# Swapping side chains in a minibinder for guanylate kinase

The target is guanylate kinase from a Terrabacteria group organism, an enzyme that transfers phosphate from ATP to GMP. Its site comprises a glycine-rich loop, the helix that follows, and arginine-bearing segments nearby.

Target sequence: MQTGKLIVLTGPSGVGKGTLVRLLLARHPELHLSVSATTRSPRPGEIDEKDYYFVSKEQFEQMIREKKLLEWAEYAGNYYGTPRQKVEEQLASGHSVVLEIEVVGARKIKETFPQALRIFILPPSVAELERRLKGRGKDSEDAIARRLEQAKAELAASHEFDHQIVNDDLETALAEIEAAIFT

Starting binder, 64 residues with two helices: QMTIKELKALLQELWFEFEAVEPGLDESGDLDEEGLEYYAELRERKDEVEKMLEERFARERRRQ

The two are predicted to dock like this:
Amino acid sequence: MQTGKLIVLTGPSGVGKGTLVRLLLARHPELHLSVSATTRSPRPGEIDEKDYYFVSKEQFEQMIREKKLLEWAEYAGNYYGTPRQKVEEQLASGHSVVLEIEVVGARKIKETFPQALRIFILPPSVAELERRLKGRGKDSEDAIARRLEQAKAELAASHEFDHQIVNDDLETALAEIEAAIFT
Amino acid sequence: QMTIKELKALLQELWFEFEAVEPGLDESGDLDEEGLEYYAELRERKDEVEKMLEERFARERRRQ
């Protein structure tokens, strides 16, 4: 039986993974996006089982104990993780599955699913990443500095991944992702 | 009237801003009321642009 491919896209916050994932899925409707689980509360407009599986901290910790997660991490005071069962069912049906996840969790996929294709998205420079993190300028300079230091630490892990793709020109980055997936 | 290239660029700008709204690793995961309102505005705008792109891609597929 032919199984699908597990594809991991990661990179530091602010690098623009979301755009690339959305465009990839729009161009390749056969790809499925995995729905993560989280312990944070839903925000206005978010739909359970579509944006996230919104679970309690107790439920999430039970999922960890029962080994029901492919990866998980703590981020901004909340847990995020990838439920194993739905992903494995989709792969067994021959569908390829995209995981858009944080760098910590993406590093752990090497242990839990070593055949996954793992792609690291890079900014064109640290200066450009800083500009993207500042956005419309509501955060203090101290907060931006801390976010940037975390991003630099995450960038240091890029060599662990199968592909490193710079998100500068959007069409070029998307074509490189497609080449990595479909070659 | 926006081109597909312009819509993609707008989508990327909206995603950069959407990612910037999230608290950092050393902060609480909660947004205040103003932050939640801005998050909802950005999310709605992102969804609209994504829908426009999907419709444009679907239209192009029909021409082939």

All structures here are computed, and every binding outcome is inferred from them rather than measured. Each candidate is made from, and compared with, the template: the best design so far.

## W15L and E17T

What happens when binder Trp15 becomes leucine and Glu17 threonine, both in the first helix?

Prediction: Predicted binding is greatly reduced. Trp15 lies against target Gly18, Thr19 and Arg22, whereas leucine reaches only Thr19. Threonine loses glutamate's contacts with target Gly135 and Arg136, including a backbone hydrogen bond. Either loss could contribute.

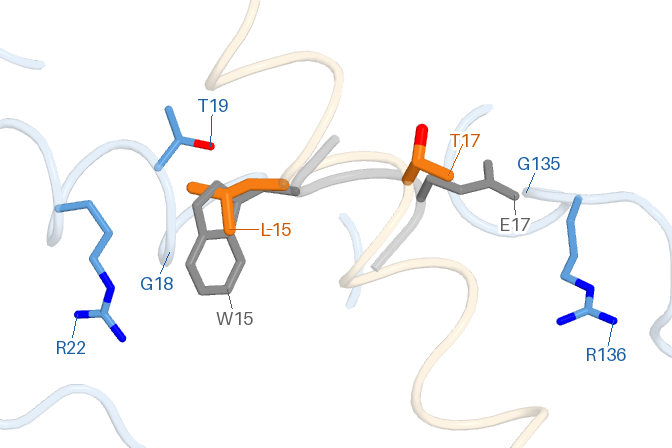
W15L and E17T near target Gly18, Thr19, Arg22, Gly135 and Arg136, with old side chains gray, new ones orange and target residues blue. Here and below, any dashes link polar atoms that lie close in one sampled model; the text goes by what most predictions agree on, which may be fewer bonds.

## L36D and F57W

How do aspartate at 36 and tryptophan at 57 fare in the binder's second helix?

Prediction: The pair sharply reduces predicted binding. Leu36 rests against target Arg43, while aspartate meets Pro44 instead. Tryptophan extends Phe57's contact with target Ala26 to Leu23 and Arg27. Losing leucine's nonpolar contact may outweigh that gain, but neither swap is tested alone.

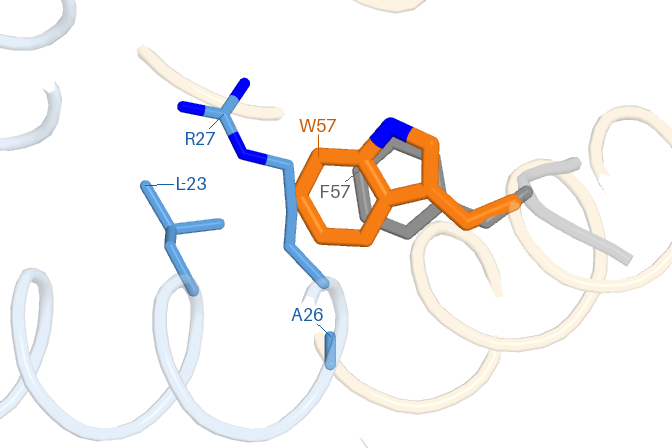
F57W beside target Leu23, Ala26 and Arg27.

## F16Q

What follows when glutamine replaces Phe16 in the binder's first helix?

Prediction: Predicted binding is reduced. The ring covers target Val15, Gly16 and Arg132; glutamine only grazes Arg132, and the binder shifts. This patch probably prefers a hydrophobic surface to a polar amide.

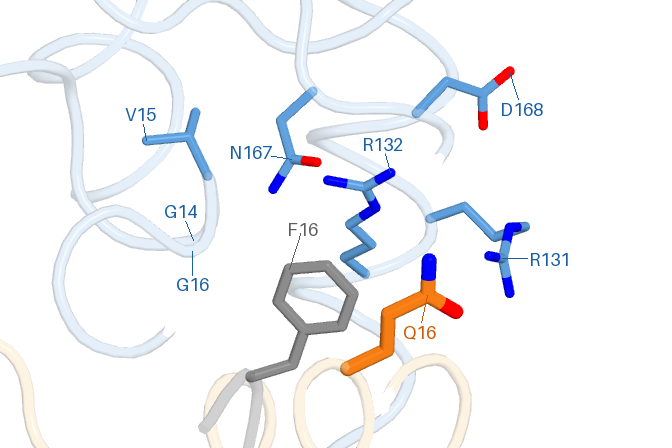
F16Q among target residues including Val15, Gly16 and Arg132.

## L31V

Does valine in place of Leu31, in the binder's connecting loop, make a difference?

Prediction: It reduces predicted binding. Leucine touches target Arg43, while valine, a carbon shorter, finds no stable partner. Binder Glu19 also loses hydrogen bonds to the glycine-rich loop, so the cost may extend beyond the swap.

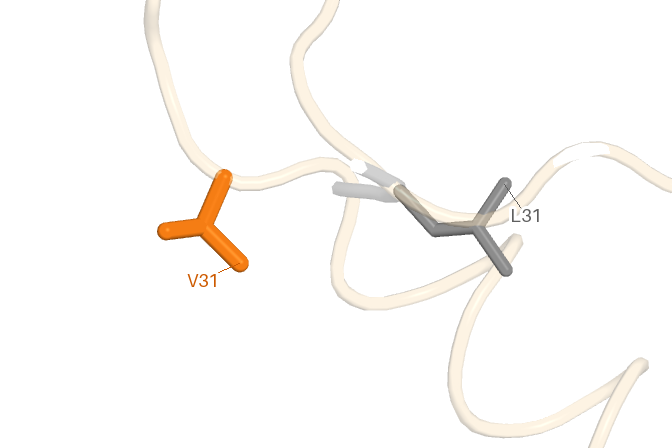
L31V, with the old binder overlaid on the new pose and no target residue near enough to draw.

## G24M and E50D

What comes of methionine at 24 in the binder's first helix and aspartate at 50 in its second?

Prediction: Together they reduce predicted binding. Methionine loses glycine's faint contact with target Ala76 and Arg147. Aspartate forms a salt bridge with target Arg22, which Glu50 merely touches, but the binder moves and its Phe16 leaves target Gly16 and Arg132. A new salt bridge apparently need not repay losses elsewhere.

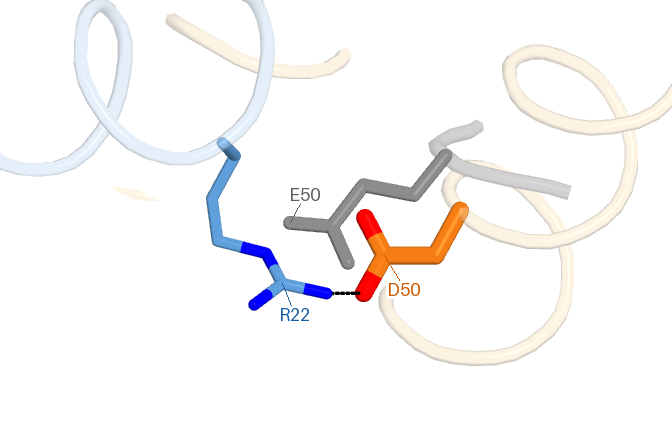
E50D beside target Arg22.

## F57I

How does isoleucine compare with binder Phe57?

Prediction: Predicted binding is essentially unchanged. Isoleucine keeps the contact with target Ala26 and adds Arg27, suggesting that this position does not need a ring. The template retains phenylalanine.

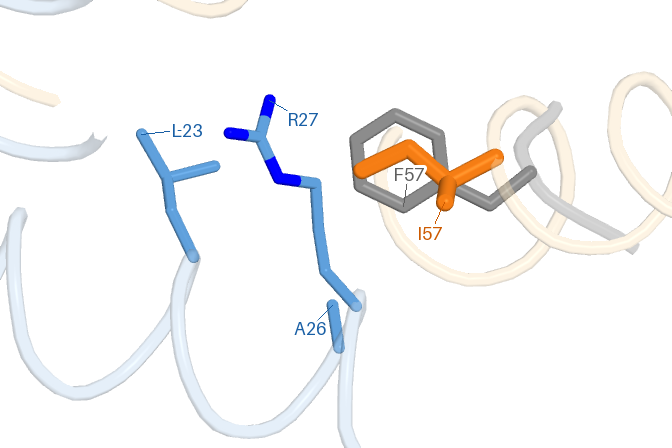
F57I with target Leu23, Ala26 and Arg27.

## E17T

What does threonine at binder position 17 do alone?

Prediction: This candidate has reduced predicted binding. Glutamate touches target Gly135 and hydrogen-bonds to the Arg136 backbone; the shorter threonine just brushes Arg136. The drop is smaller than with W15L included, implying that binder Trp15 matters too.

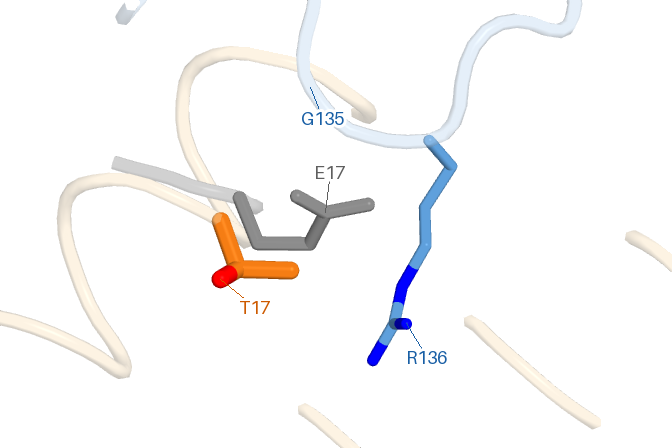
E17T near target Gly135 and Arg136.

## L11I

What if Leu11, in the binder's first helix, becomes its isomer isoleucine?

Prediction: Predicted binding is reduced. Leucine's contact with target Thr19 dwindles to a light touch. Both side chains are hydrophobic, so shape is the likely cause: isoleucine branches closer to the backbone.

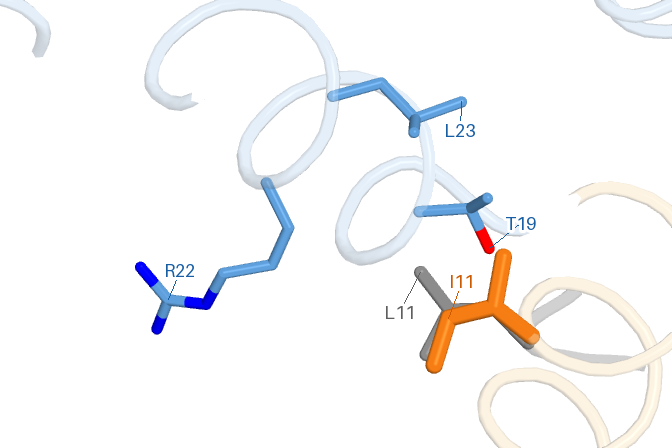
L11I beside target Thr19, Arg22 and Leu23.

## E17D and P23W

How does the binder respond to aspartate at 17 and tryptophan at 23, both in its first helix?

Prediction: Predicted binding stays about level. Aspartate trades the hydrogen bond to target Arg136's backbone for a salt bridge with that residue. Where proline only skims the target, tryptophan lies against Asp139, Ala143 and Arg147. Binder Glu19 loses hydrogen bonds, however, so gains and losses may cancel. Neither swap is kept.

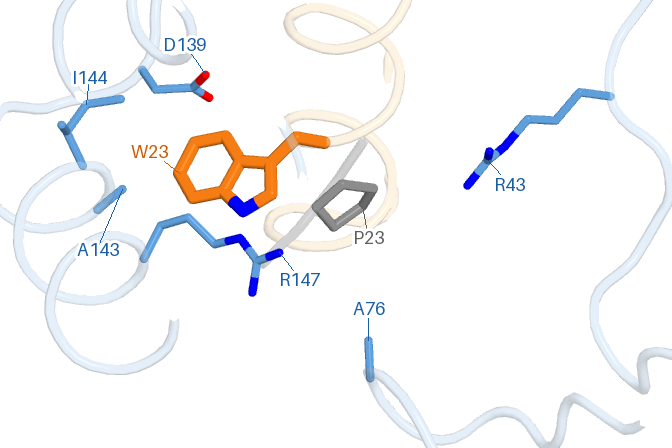
P23W among target residues including Asp139, Ala143 and Arg147.

## P23Y

What does tyrosine do in place of binder Pro23?

Prediction: Predicted binding is improved. Proline's glancing contacts give way to a ring that meets target Ser13, Leu133 and Arg147, plus a hydrogen bond to Gln150. A broad ring with a polar tip plausibly suits this mixed surface. Binder Asp26 also gains a salt bridge with target Arg43. P23Y enters the template.

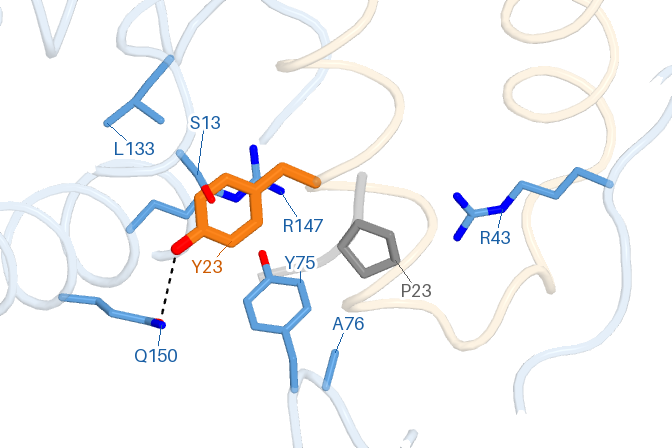
P23Y among target residues including Ser13, Leu133, Arg147 and Gln150.

## Y38R

What happens when arginine replaces Tyr38 in the binder's second helix?

Prediction: There is little change in predicted binding. Tyrosine leans on target Arg136, while arginine makes no lasting contact, so that interaction seems dispensable. The template keeps tyrosine.

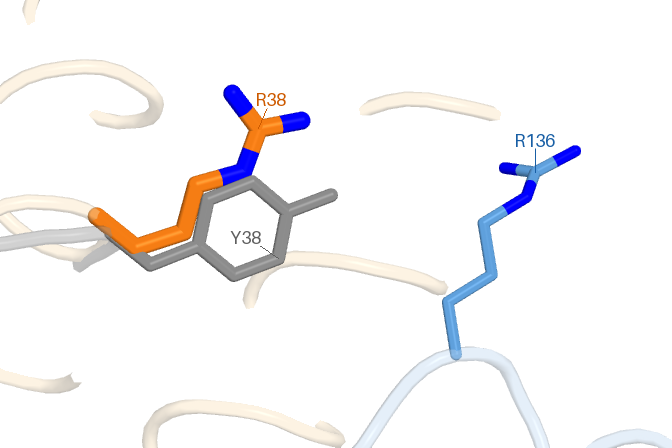
Y38R near target Arg136.

## E17D

How does aspartate alone at binder position 17 fare in this template?

Prediction: The swap reduces predicted binding. Aspartate still touches target Arg136 but loses the backbone hydrogen bond and the Gly135 contact. Charge is preserved, pointing to reach as the cause. Earlier, P23W may have masked this cost, though the template also differed.

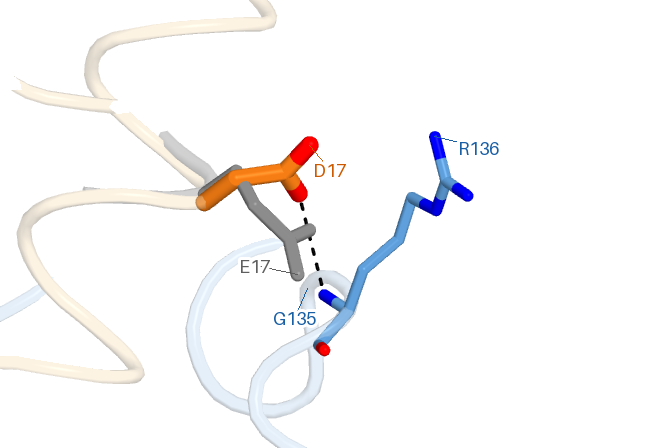
E17D beside target Gly135 and Arg136.

## E19L and R43T

What results from changing binder Glu19 to leucine and binder Arg43, in the second helix, to threonine?

Prediction: Predicted binding is strongly reduced. Glu19 hydrogen-bonds to the backbone of target Gly14, Gly16 and Gly18, much as a phosphate might; leucine only touches Gly14. Threonine loses arginine's hydrogen bond to target Gly45, contact with Glu46 and salt bridge with Asp51. The binder shifts, and the damage cannot be assigned to one swap.

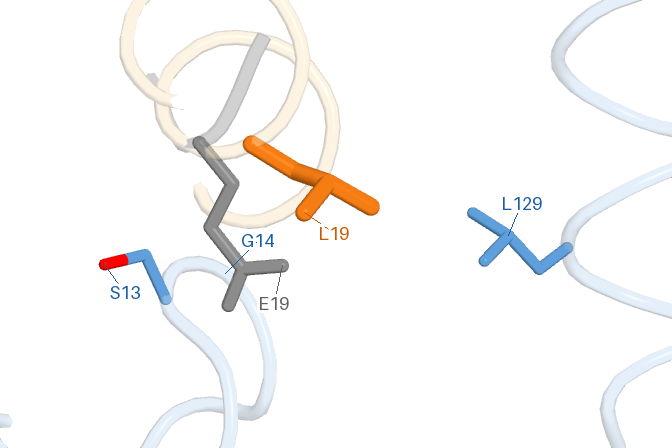
E19L near target Ser13, Gly14 and Leu129, with the old binder overlaid on the new pose.

## E50L

What is the effect of leucine in place of binder Glu50?

Prediction: The result is reduced predicted binding. Both side chains touch target Arg22, so the local contacts do not explain it. Perhaps a negative charge near that arginine helps, although aspartate paired with G24M does not suffice.

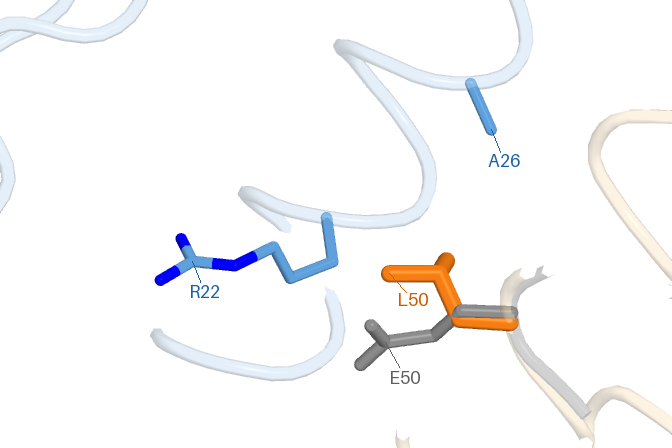
E50L with target Arg22 and Ala26.

## L11H

How does histidine compare with binder Leu11?

Prediction: It greatly reduces predicted binding. In this template leucine spans target Thr19 and Leu23; histidine keeps only Thr19, and neighboring binder residues lose contacts along the same target helix. A polar ring probably fits this nonpolar patch poorly.

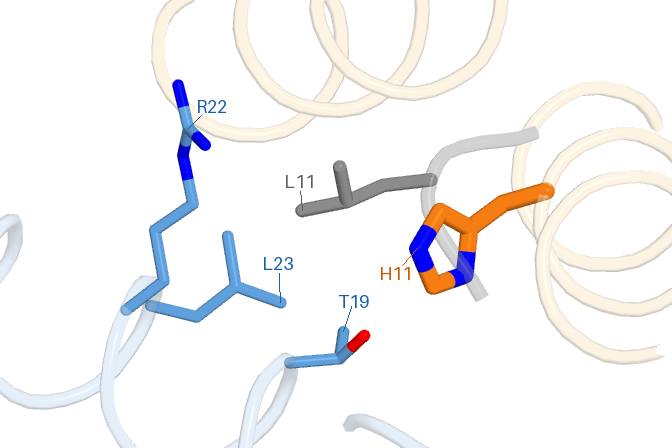
L11H beside target Thr19, Arg22 and Leu23.

## F16Y

What if binder Phe16 gains a hydroxyl to become tyrosine?

Prediction: Predicted binding is about the same. The ring still meets target Gly16 and Arg132, and a new hydrogen bond to Arg132 brings no clear benefit, perhaps because it replaces bonds to water. The swap is not adopted.

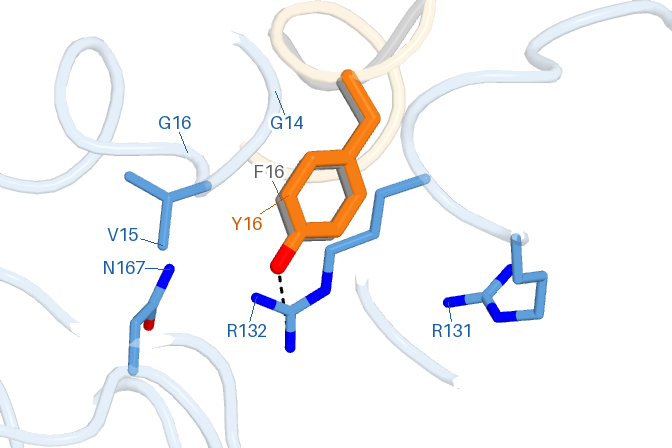
F16Y among target residues including Gly16 and Arg132.

## A20W and Y23L

What follows from tryptophan at 20 and leucine at 23 in the binder's first helix?

Prediction: The pair leaves predicted binding roughly unchanged. Alanine scarcely reaches the target, whereas tryptophan meets Gly14, Leu129 and Arg136, along with tyrosine's former partners Ser13, Leu133 and Arg147. Leucine turns to target Tyr80 and Glu102. One ring may be standing in for the other, and the template stays as it is.

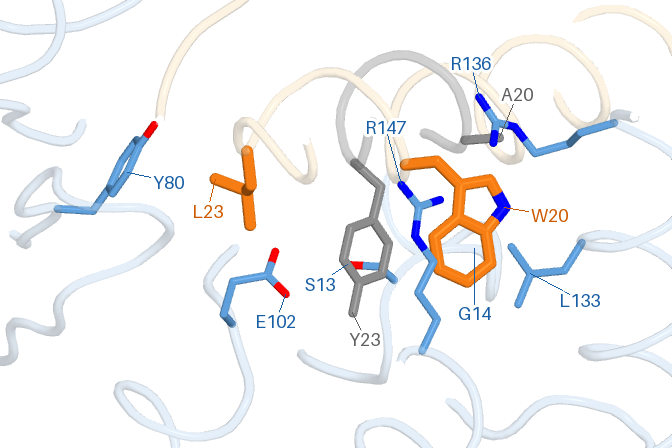
A20W and Y23L among target residues including Ser13, Tyr80, Glu102, Leu133 and Arg147.

## K8M and F16L

How do methionine at 8 and leucine at 16 fare in the binder's first helix?

Prediction: They improve predicted binding, and both enter the template. Methionine gives up lysine's salt bridge with target Glu171 but still touches it and Leu23, adds Leu170, and removes a positive charge near target Arg27. Leucine keeps phenylalanine's contact with target Arg132 and meets Gly14 instead of Gly16. Less repulsion or a better nonpolar fit could be responsible; neither swap is isolated.

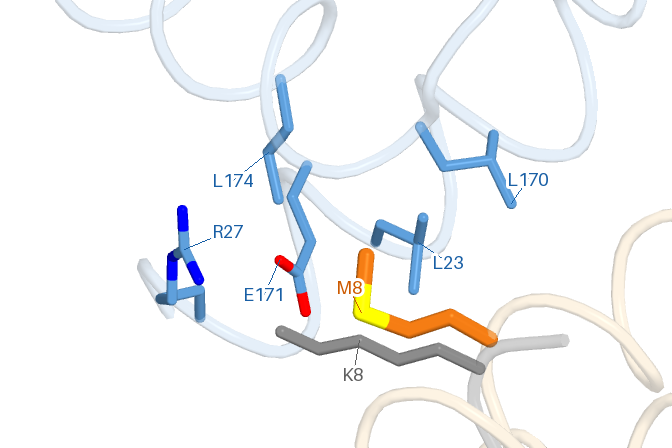
K8M among target Leu23, Arg27, Leu170, Glu171 and Leu174.

## The resulting design

The best design overall carries K8M, F16L and P23Y: QMTIKELMALLQELWLEFEAVEYGLDESGDLDEEGLEYYAELRERKDEVEKMLEERFARERRRQ

Its predicted binding is greatly improved over the start, and its interface is modelled with confidence.

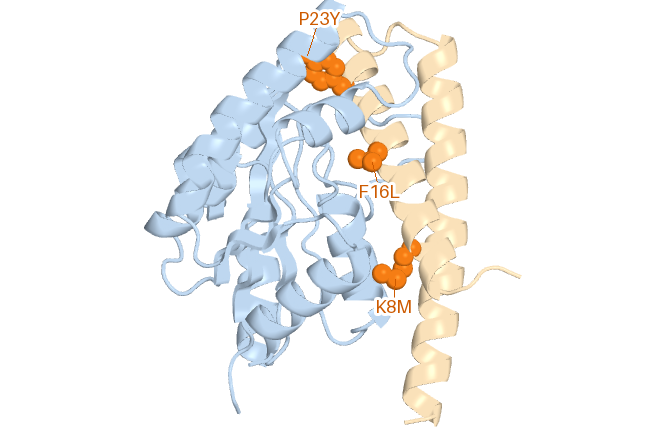
The whole final complex, with the target pale blue, the binder pale orange and the side chains changed by K8M, F16L and P23Y as orange spheres.

## What this target wants

The predictions favor a hydrophobic first-helix face against target Thr19 and Leu23, built from binder Leu11 and Trp15. Met8 and Leu16 are favored as a pair, and position 16 also accepts phenylalanine or tyrosine. An aromatic ring near target Arg147 appears useful, supplied by binder Tyr23 or, comparably, Trp20 with Leu23.

Around that face, the models favor charged side chains with reach: binder Glu17 toward target Arg136, and binder Glu50 toward target Arg22. Binder Glu19 at the glycine-rich loop and binder Arg43 at target Asp51 look worth keeping, though they are only tested together. Leucine is favored at binder position 31 and, less certainly, 36, while Y38R and F57I are tolerated.

The predictions argue against shortening binder residues 15, 17 or 31, placing isoleucine or histidine at 11 or glutamine at 16, and stripping the charge from 50 or from 19 and 43 together.